The binder covers a largely hydrophobic surface on a response regulator from an uncultured Tateyamaria species, where helices flank a strand and charged residues line the rim. The structures and binding outcomes described here all come from computer prediction, and none has been measured.

Target, possibly one domain of the protein: MSGRKIVLVDDDEAYLAALAGELRGDASVHTFGRVVDCLEFLKQKGENVDIICVDLFMPDVQGVDWQLSGLSTIKQIREIYREDAPVIGVLSGMDAVVHIHTCLKNGADWFIEKRFDVKSVADQLLEKPLQPTAVNA

Starting nanobody: EVQLVESGGGLVQPGGSLRLSCAASGRTTSNMLMGWFRQAPGQEREFVALIDWSDGRTDYSDSAKGRFTISRDNAKNTVYLQMNSLKPEDTGVYFCAAIPLGVIVRPYWGQGTQVTVSS

This is the structural model for those sequences.
Amino acid sequence: MSGRKIVLVDDDEAYLAALAGELRGDASVHTFGRVVDCLEFLKQKGENVDIICVDLFMPDVQGVDWQLSGLSTIKQIREIYREDAPVIGVLSGMDAVVHIHTCLKNGADWFIEKRFDVKSVADQLLEKPLQPTAVNA
Amino acid sequence: EVQLVESGGGLVQPGGSLRLSCAASGRTTSNMLMGWFRQAPGQEREFVALIDWSDGRTDYSDSAKGRFTISRDNAKNTVYLQMNSLKPEDTGVYFCAAIPLGVIVRPYWGQGTQVTVSS
């Protein structure tokens, strides 16, 4: 088993529960429906975290510019961890090709398409090597 | 996995040209994007150009359009960036990226090659 510690933050409660359900038993999973709760948890640094998955469209981040609001969350996570950040993945319902360069510019390591079934996403979250890219680390 | 080796960087005067190369080795796939990002000191990494390995379609940043051309050589597993009409604002480390498409999209990065545009 990977023994990974995975944080998921997404305001889509059904998706969050489904993905977390596929991960539990093989990983330690913390889920948050709101960015503020996730950031508060991370700032405590009570546990090592291997992967943080952030939904790209999270309305409670700023309220007025909810499109791509997950990018602001990524920057805040990088400020908490600086160079020692876990792998930061972006969850999106859109094709990776549409937003990959914007997400990478803002500090994402991985782009995760929500259109794939949650079991396939979970399997890769458990198995994919965690080495962040040298450029953005 | 994929290993990337960049070359072709250097010092040029404004208005000059450079051609960057990035040779890919290891497990390559046709379902992949390849391209270039750059980073100036104190700045965030910036998209420059991408090419779809399967069909050759390209995408450019606004700053690169009309001046830079991305191309590929399938036989050599190499992507090129022809940079013309270079400006001081183009100065930075240019990183090759290989981006295999799939369930989780994770880029592979080269070590970077320095481009300096200075009068």

Residues are numbered sequentially along each chain, without an antibody scheme. At the outset, the binder's CDR3 runs along the target strand W110–E113, while framework residues F37 and F47 rest on target H101. Each step mutates the template, the best design so far.

## Step 1: V105→I

With V105→I in CDR3, predicted affinity is essentially unchanged. Both residues form a backbone hydrogen bond with target F111 and pack against it. Isoleucine trades contact with target A96 for I100 and E113, apparently an even exchange. The template keeps valine.

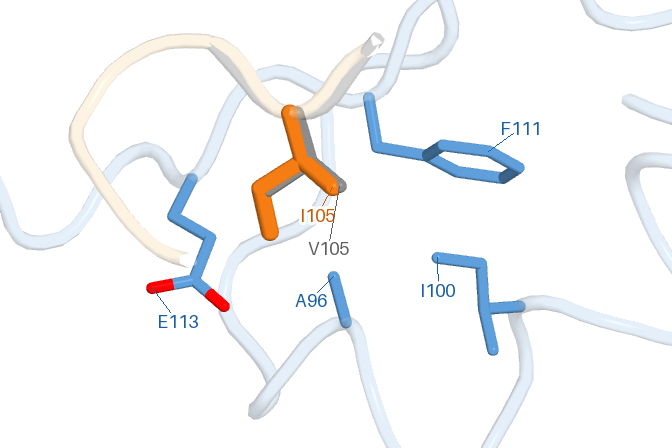
V105→I beside target A96, I100, F111 and E113, with the old side chain gray, the new one orange and target residues blue. In every panel, a dashed line is a polar contact in that particular model; the text counts only contacts that most of the models share.

## Step 2: L50→I/I99→V

The pair L50→I/I99→V is predicted to bind far more weakly and is dropped. L50 in CDR2 has no consistent target contact, and I99 in CDR3 only grazes target L104. The variant has no reliably modelled binding position, a loss these sparse contacts do not explain.

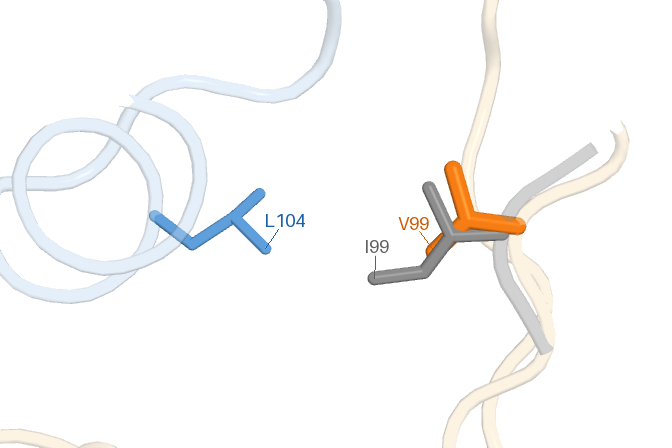
I99→V near target L104, overlaid on the template's pose.

## Step 3: L50→M/V103→N/I104→Q/V105→Y

Predicted affinity falls sharply with L50→M/V103→N/I104→Q/V105→Y, and the template stands. Binder V103, I104 and V105 cover nonpolar target residues, including F116, W110 and F111 respectively. No convincing complex emerges for the variant. Burying polar amides and a bulky tyrosine here is plausibly costly, although no single mutation can be blamed.

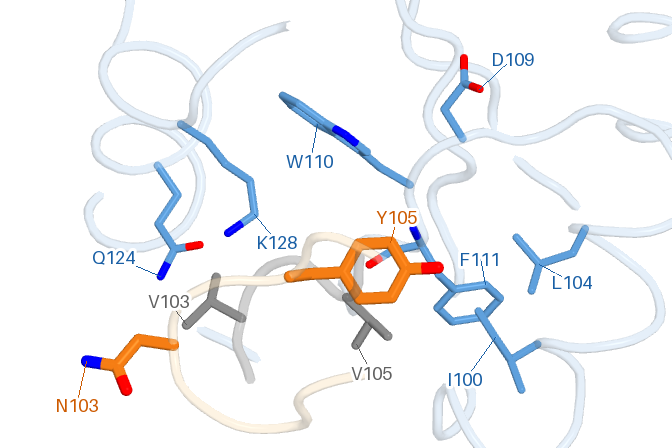
V105→Y and V103→N overlaid on the template's pose, near target I100, W110, F111 and Q124.

## Step 4: L101→I

The CDR3 variant L101→I is predicted to bind much more tightly and becomes the template. Leucine lay against target V97. Isoleucine instead meets A96 and takes over the backbone hydrogen bond to target E113 from binder V103.

The whole binder shifts. In CDR1, N31 reaches target F116 and L33 gains A96 and I100, while binder V103 leaves F116 and F37 leaves target L104. The gain may owe more to this reseating than to the side chain's own contacts.

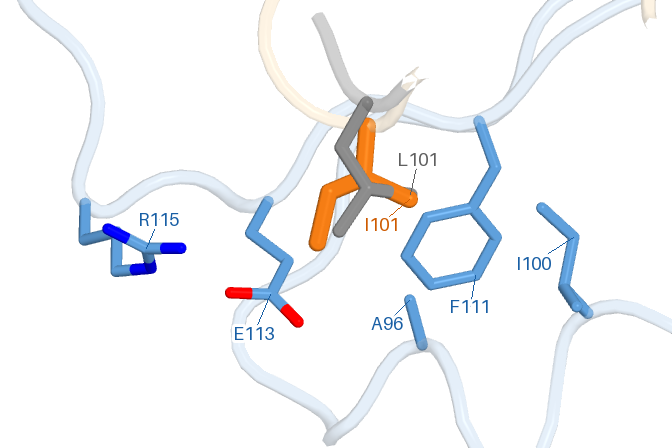
L101→I near target A96, I100 and E113, with the old binder overlaid on the new pose.

## Step 5: R57→E/R106→G

R57→E/R106→G makes a far poorer predicted binder, with no dependable pose, and is discarded. In the template, CDR2's R57 forms a salt bridge with target D95, while R106 only brushes target D109. Glutamate reverses the charge facing D95, and glycine may loosen CDR3, but their effects cannot be separated here.

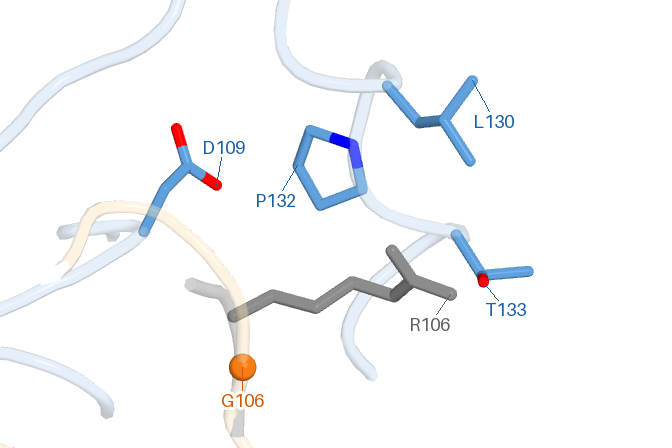
R106→G overlaid on the template's pose, near target D109, L130, P132 and T133.

## Step 6: I99→R/I104→L

The combination I99→R/I104→L is predicted to destabilize the complex greatly, so neither mutation is kept. Binder I99 now lies against target I100, and I104 nestles among target W110, I112, Q124 and L125. The variant cannot be placed with confidence. Arginine may be ill suited to a nonpolar contact, and leucine's different branching could also matter.

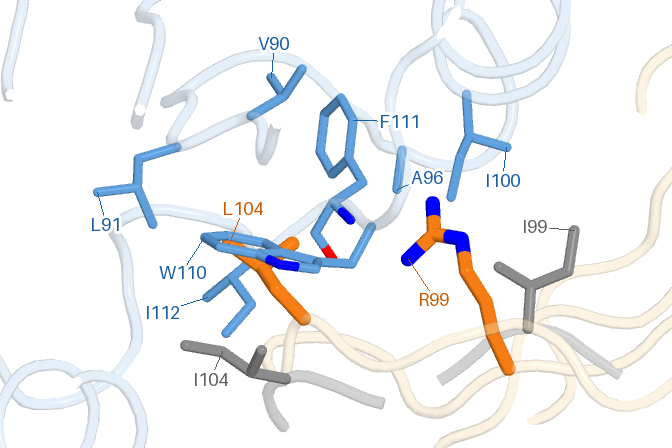
I104→L and I99→R overlaid on the template's pose, among target I100, W110, F111 and I112.

## Step 7: G102→D/R106→P

Predicted affinity increases with G102→D/R106→P, and both CDR3 mutations enter the template. Glycine made only glancing contacts, whereas D102 packs against target F116 and hydrogen-bonds through its backbone to Q124. Proline, like arginine before it, hardly touches target D109, though it may stiffen the loop.

Binder I101 also gains packing with target E113 and F116, and R57 with V97. A better-seated loop is a reasonable inference, with the credit belonging to the pair.

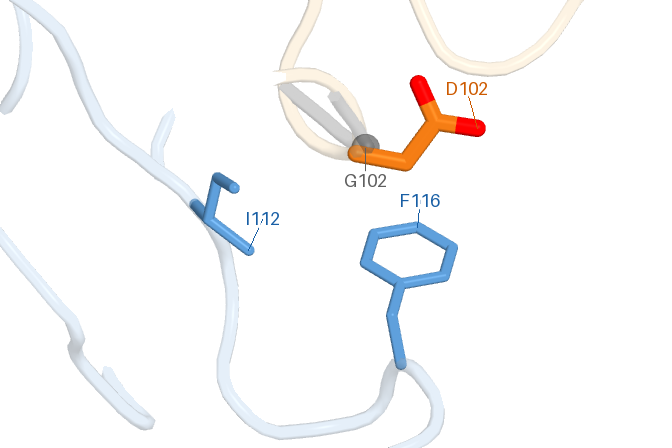
G102→D beside target I112 and F116.

## Step 8: D59→H

After D59→H in CDR2, predicted affinity is much lower, and aspartate stays. D59 sits against V98 on the target helix, but the histidine variant finds no well-defined position. Its larger ring may not fit so close to the helix.

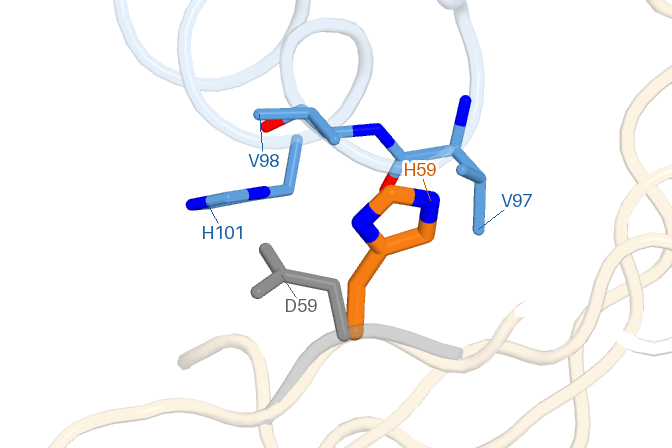
D59→H overlaid on the template's pose, near target V97, V98 and H101.

## Step 9: L50→F/D59→T

L50→F/D59→T is predicted to bind far more weakly and is set aside. Both positions face the same target helix, with L50 skimming V97 and I100, and D59 resting on V98. The variant yields no trustworthy pose, so the contacts cannot show whether one mutation, or their combination on this template, is responsible.

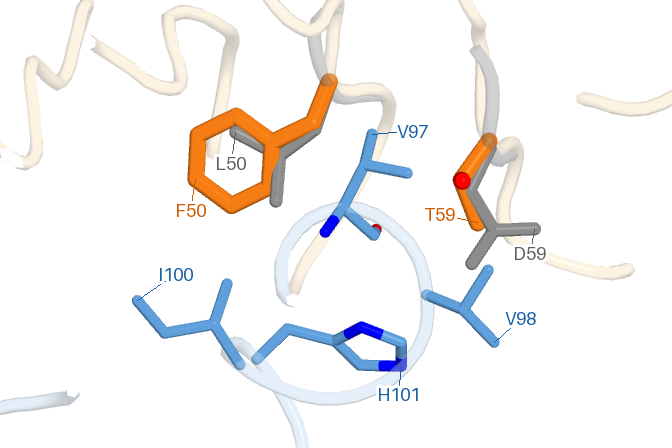
D59→T and L50→F overlaid on the template's pose, facing target V97, V98, I100 and H101.

## Step 10: T28→I/I101→L/D102→G/P106→Y

A large decrease in predicted affinity follows T28→I/I101→L/D102→G/P106→Y, leaving the template as it was. Position 28 in CDR1 makes no steady contact either way. L101 lacks the backbone bond to target E113, and G102 loses both the bond to Q124 and firm packing on F116. Y106 reaches target Q131, but binder L33 and R57 lose hold of target I100 and V97. Together, the mutations appear to loosen the interface.

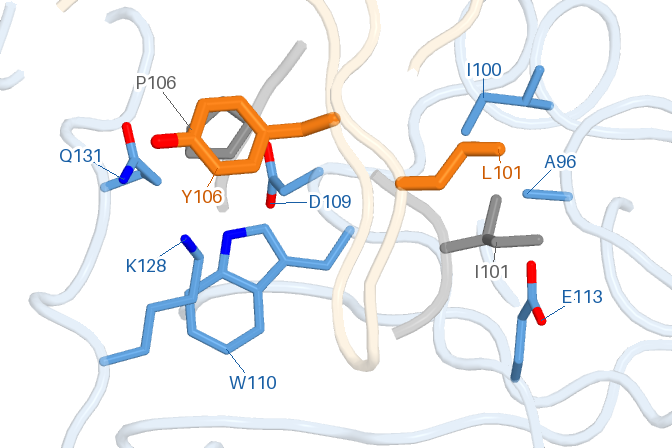
I101→L and P106→Y, with target A96, E113, D109 and Q131.

## Step 11: D52→R/W53→L/D59→T/I101→L

The variant D52→R/W53→L/D59→T/I101→L is a better predicted binder and becomes the template. In CDR2, D52 touched target V97 but placed a negative charge near target E113. R52 forms a salt bridge with E113, packs against target M94 and hydrogen-bonds to its backbone. T59 covers target V97 as well as V98, while position 53 remains without steady contact.

L101 gives up packing with target A96 and F116 but keeps the E113 backbone bond, which therefore does not require isoleucine. Turning repulsion into attraction is an appealing explanation for the gain, though R52 is not tested alone.

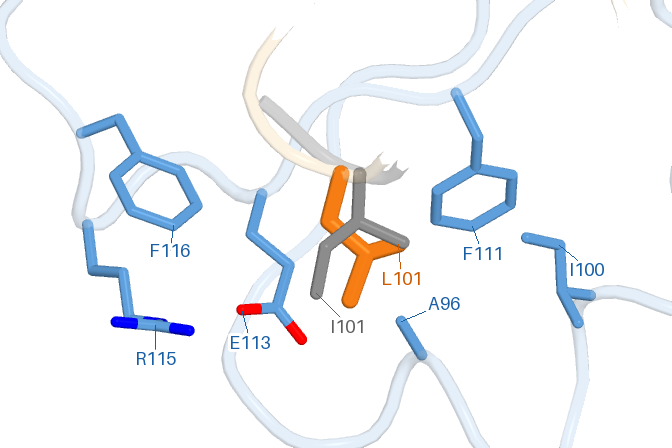
I101→L near target A96, E113 and F116.

## Step 12: L50→F

On this template, L50→F leaves predicted affinity about the same and is not adopted. Leucine only skirts the target helix, whereas phenylalanine packs against H101. In exchange, binder F37 loses target H101, T59 loses V97 and I99 loses I100, so the changes seem to cancel. F50 with T59 is tolerated here, unlike in step 9, suggesting that the surrounding residues matter.

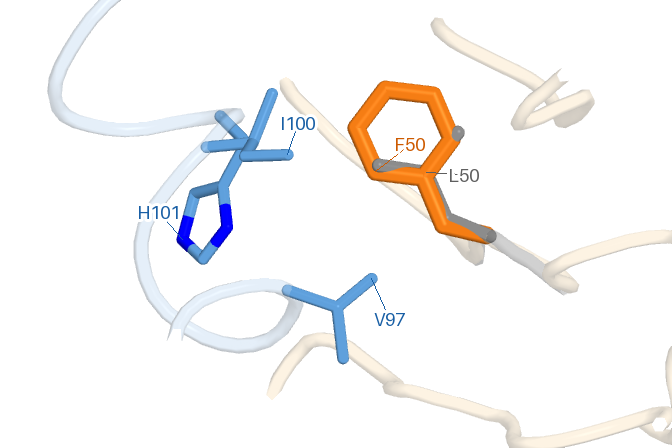
L50→F beside target V97, I100 and H101.

## Step 13: R57→E/I104→M

Predicted binding hardly changes with R57→E/I104→M, and the template is retained. E57 loses the salt bridge with target D95 and most contact with V97. Flexible, nonpolar M104 preserves isoleucine's contacts, including the backbone bond to target Q124, and adds V121. The effects may offset each other, or both may be small. Either way, the D95 salt bridge is dispensable in this variant.

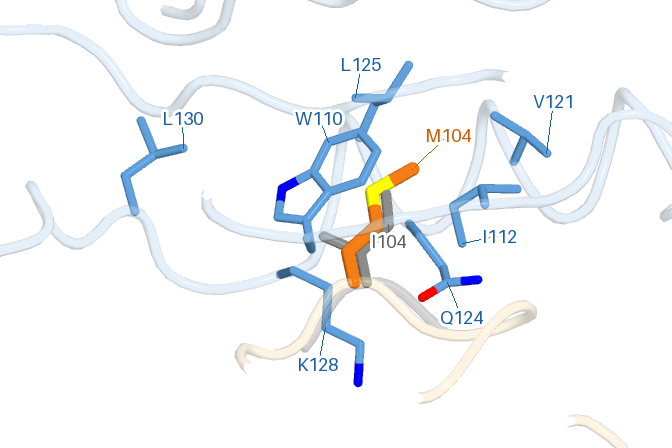
I104→M among target W110, I112, V121, Q124 and L125.

## Step 14: V103→W

V103→W is predicted to destabilize the complex substantially and is not carried forward. Valine now touches target F111, I112, Q124 and K128 only lightly, and tryptophan merely grazes I112 and Q124. Binder L101 regains target A96. These contacts do not explain so large a loss, although the bulky ring might strain CDR3.

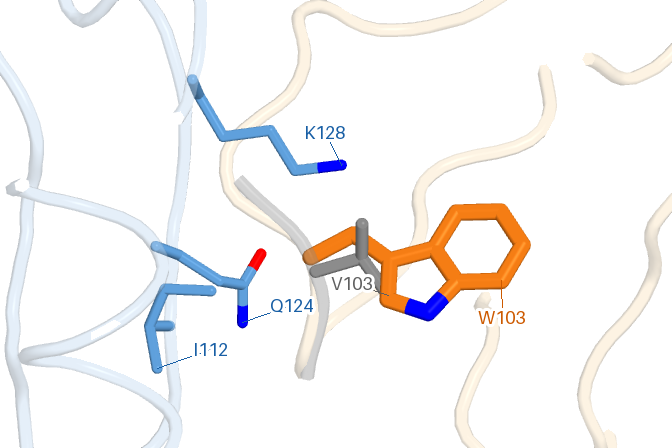
V103→W near target I112, Q124 and K128.

## Step 15: S54→D/R57→Q/I99→L/P107→F

With S54→D/R57→Q/I99→L/P107→F, predicted affinity is far lower and no credible pose remains. In the template, S54 brushes target R115, R57 pairs with D95, I99 packs against I100 and F111, and P107 rests on target L104. Given step 13, losing the salt bridge is an insufficient explanation. Reshaping CDR3 at positions 99 and 107 may matter more, but neither change is isolated.

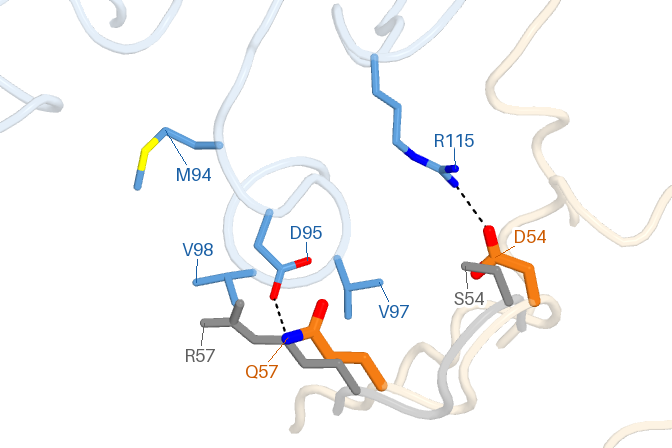
R57→Q and S54→D overlaid on the template's pose, near target D95, V97 and R115.

## What the target asks of a binder

The best design is the template from step 11, with a confidently modelled interface and much higher predicted affinity than the start. It carries D52→R/W53→L/D59→T/G102→D/R106→P, and position 101 has returned to leucine.

Final nanobody: EVQLVESGGGLVQPGGSLRLSCAASGRTTSNMLMGWFRQAPGQEREFVALIRLSDGRTTYSDSAKGRFTISRDNAKNTVYLQMNSLKPEDTGVYFCAAIPLDVIVPPYWGQGTQVTVSS

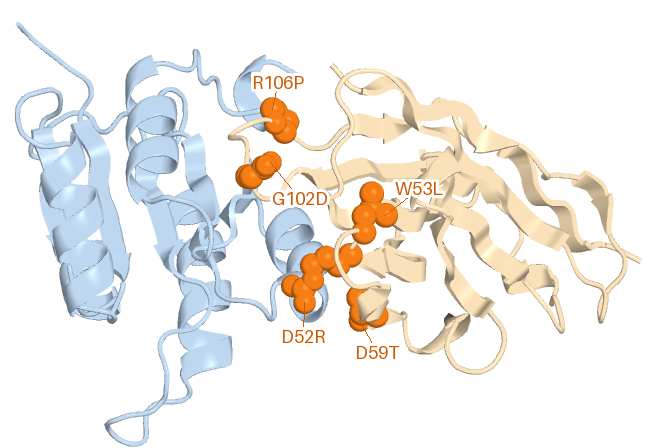
The final complex, with the target pale blue, the binder pale orange and side chains that differ from the start as orange spheres.

The predictions favor a CDR3 that hydrogen-bonds through its backbone to target E113, from position 101, and to Q124, from positions 102 and 104. Leucine or isoleucine can serve at 101, depending on its neighbors. Position 104 suits isoleucine or methionine against target W110, I112 and L125, and D102, introduced with P106, joins N31 on target F116.

Along the target helix, they favor largely nonpolar coverage: L33, T59 and I99 over V97, V98 and I100, the aromatic F37 and F47 on H101, and P107 on L104. At the rim, the best design presents arginine at 52 to target E113, while the R57 pairing with D95 appears less critical.

The clearest choices to avoid are histidine at binder position 59 and tryptophan at 103, each predicted to weaken binding greatly on its own. Replacing I99 or making positions 103–105 polar also warrants caution, although those losses arise only alongside other mutations.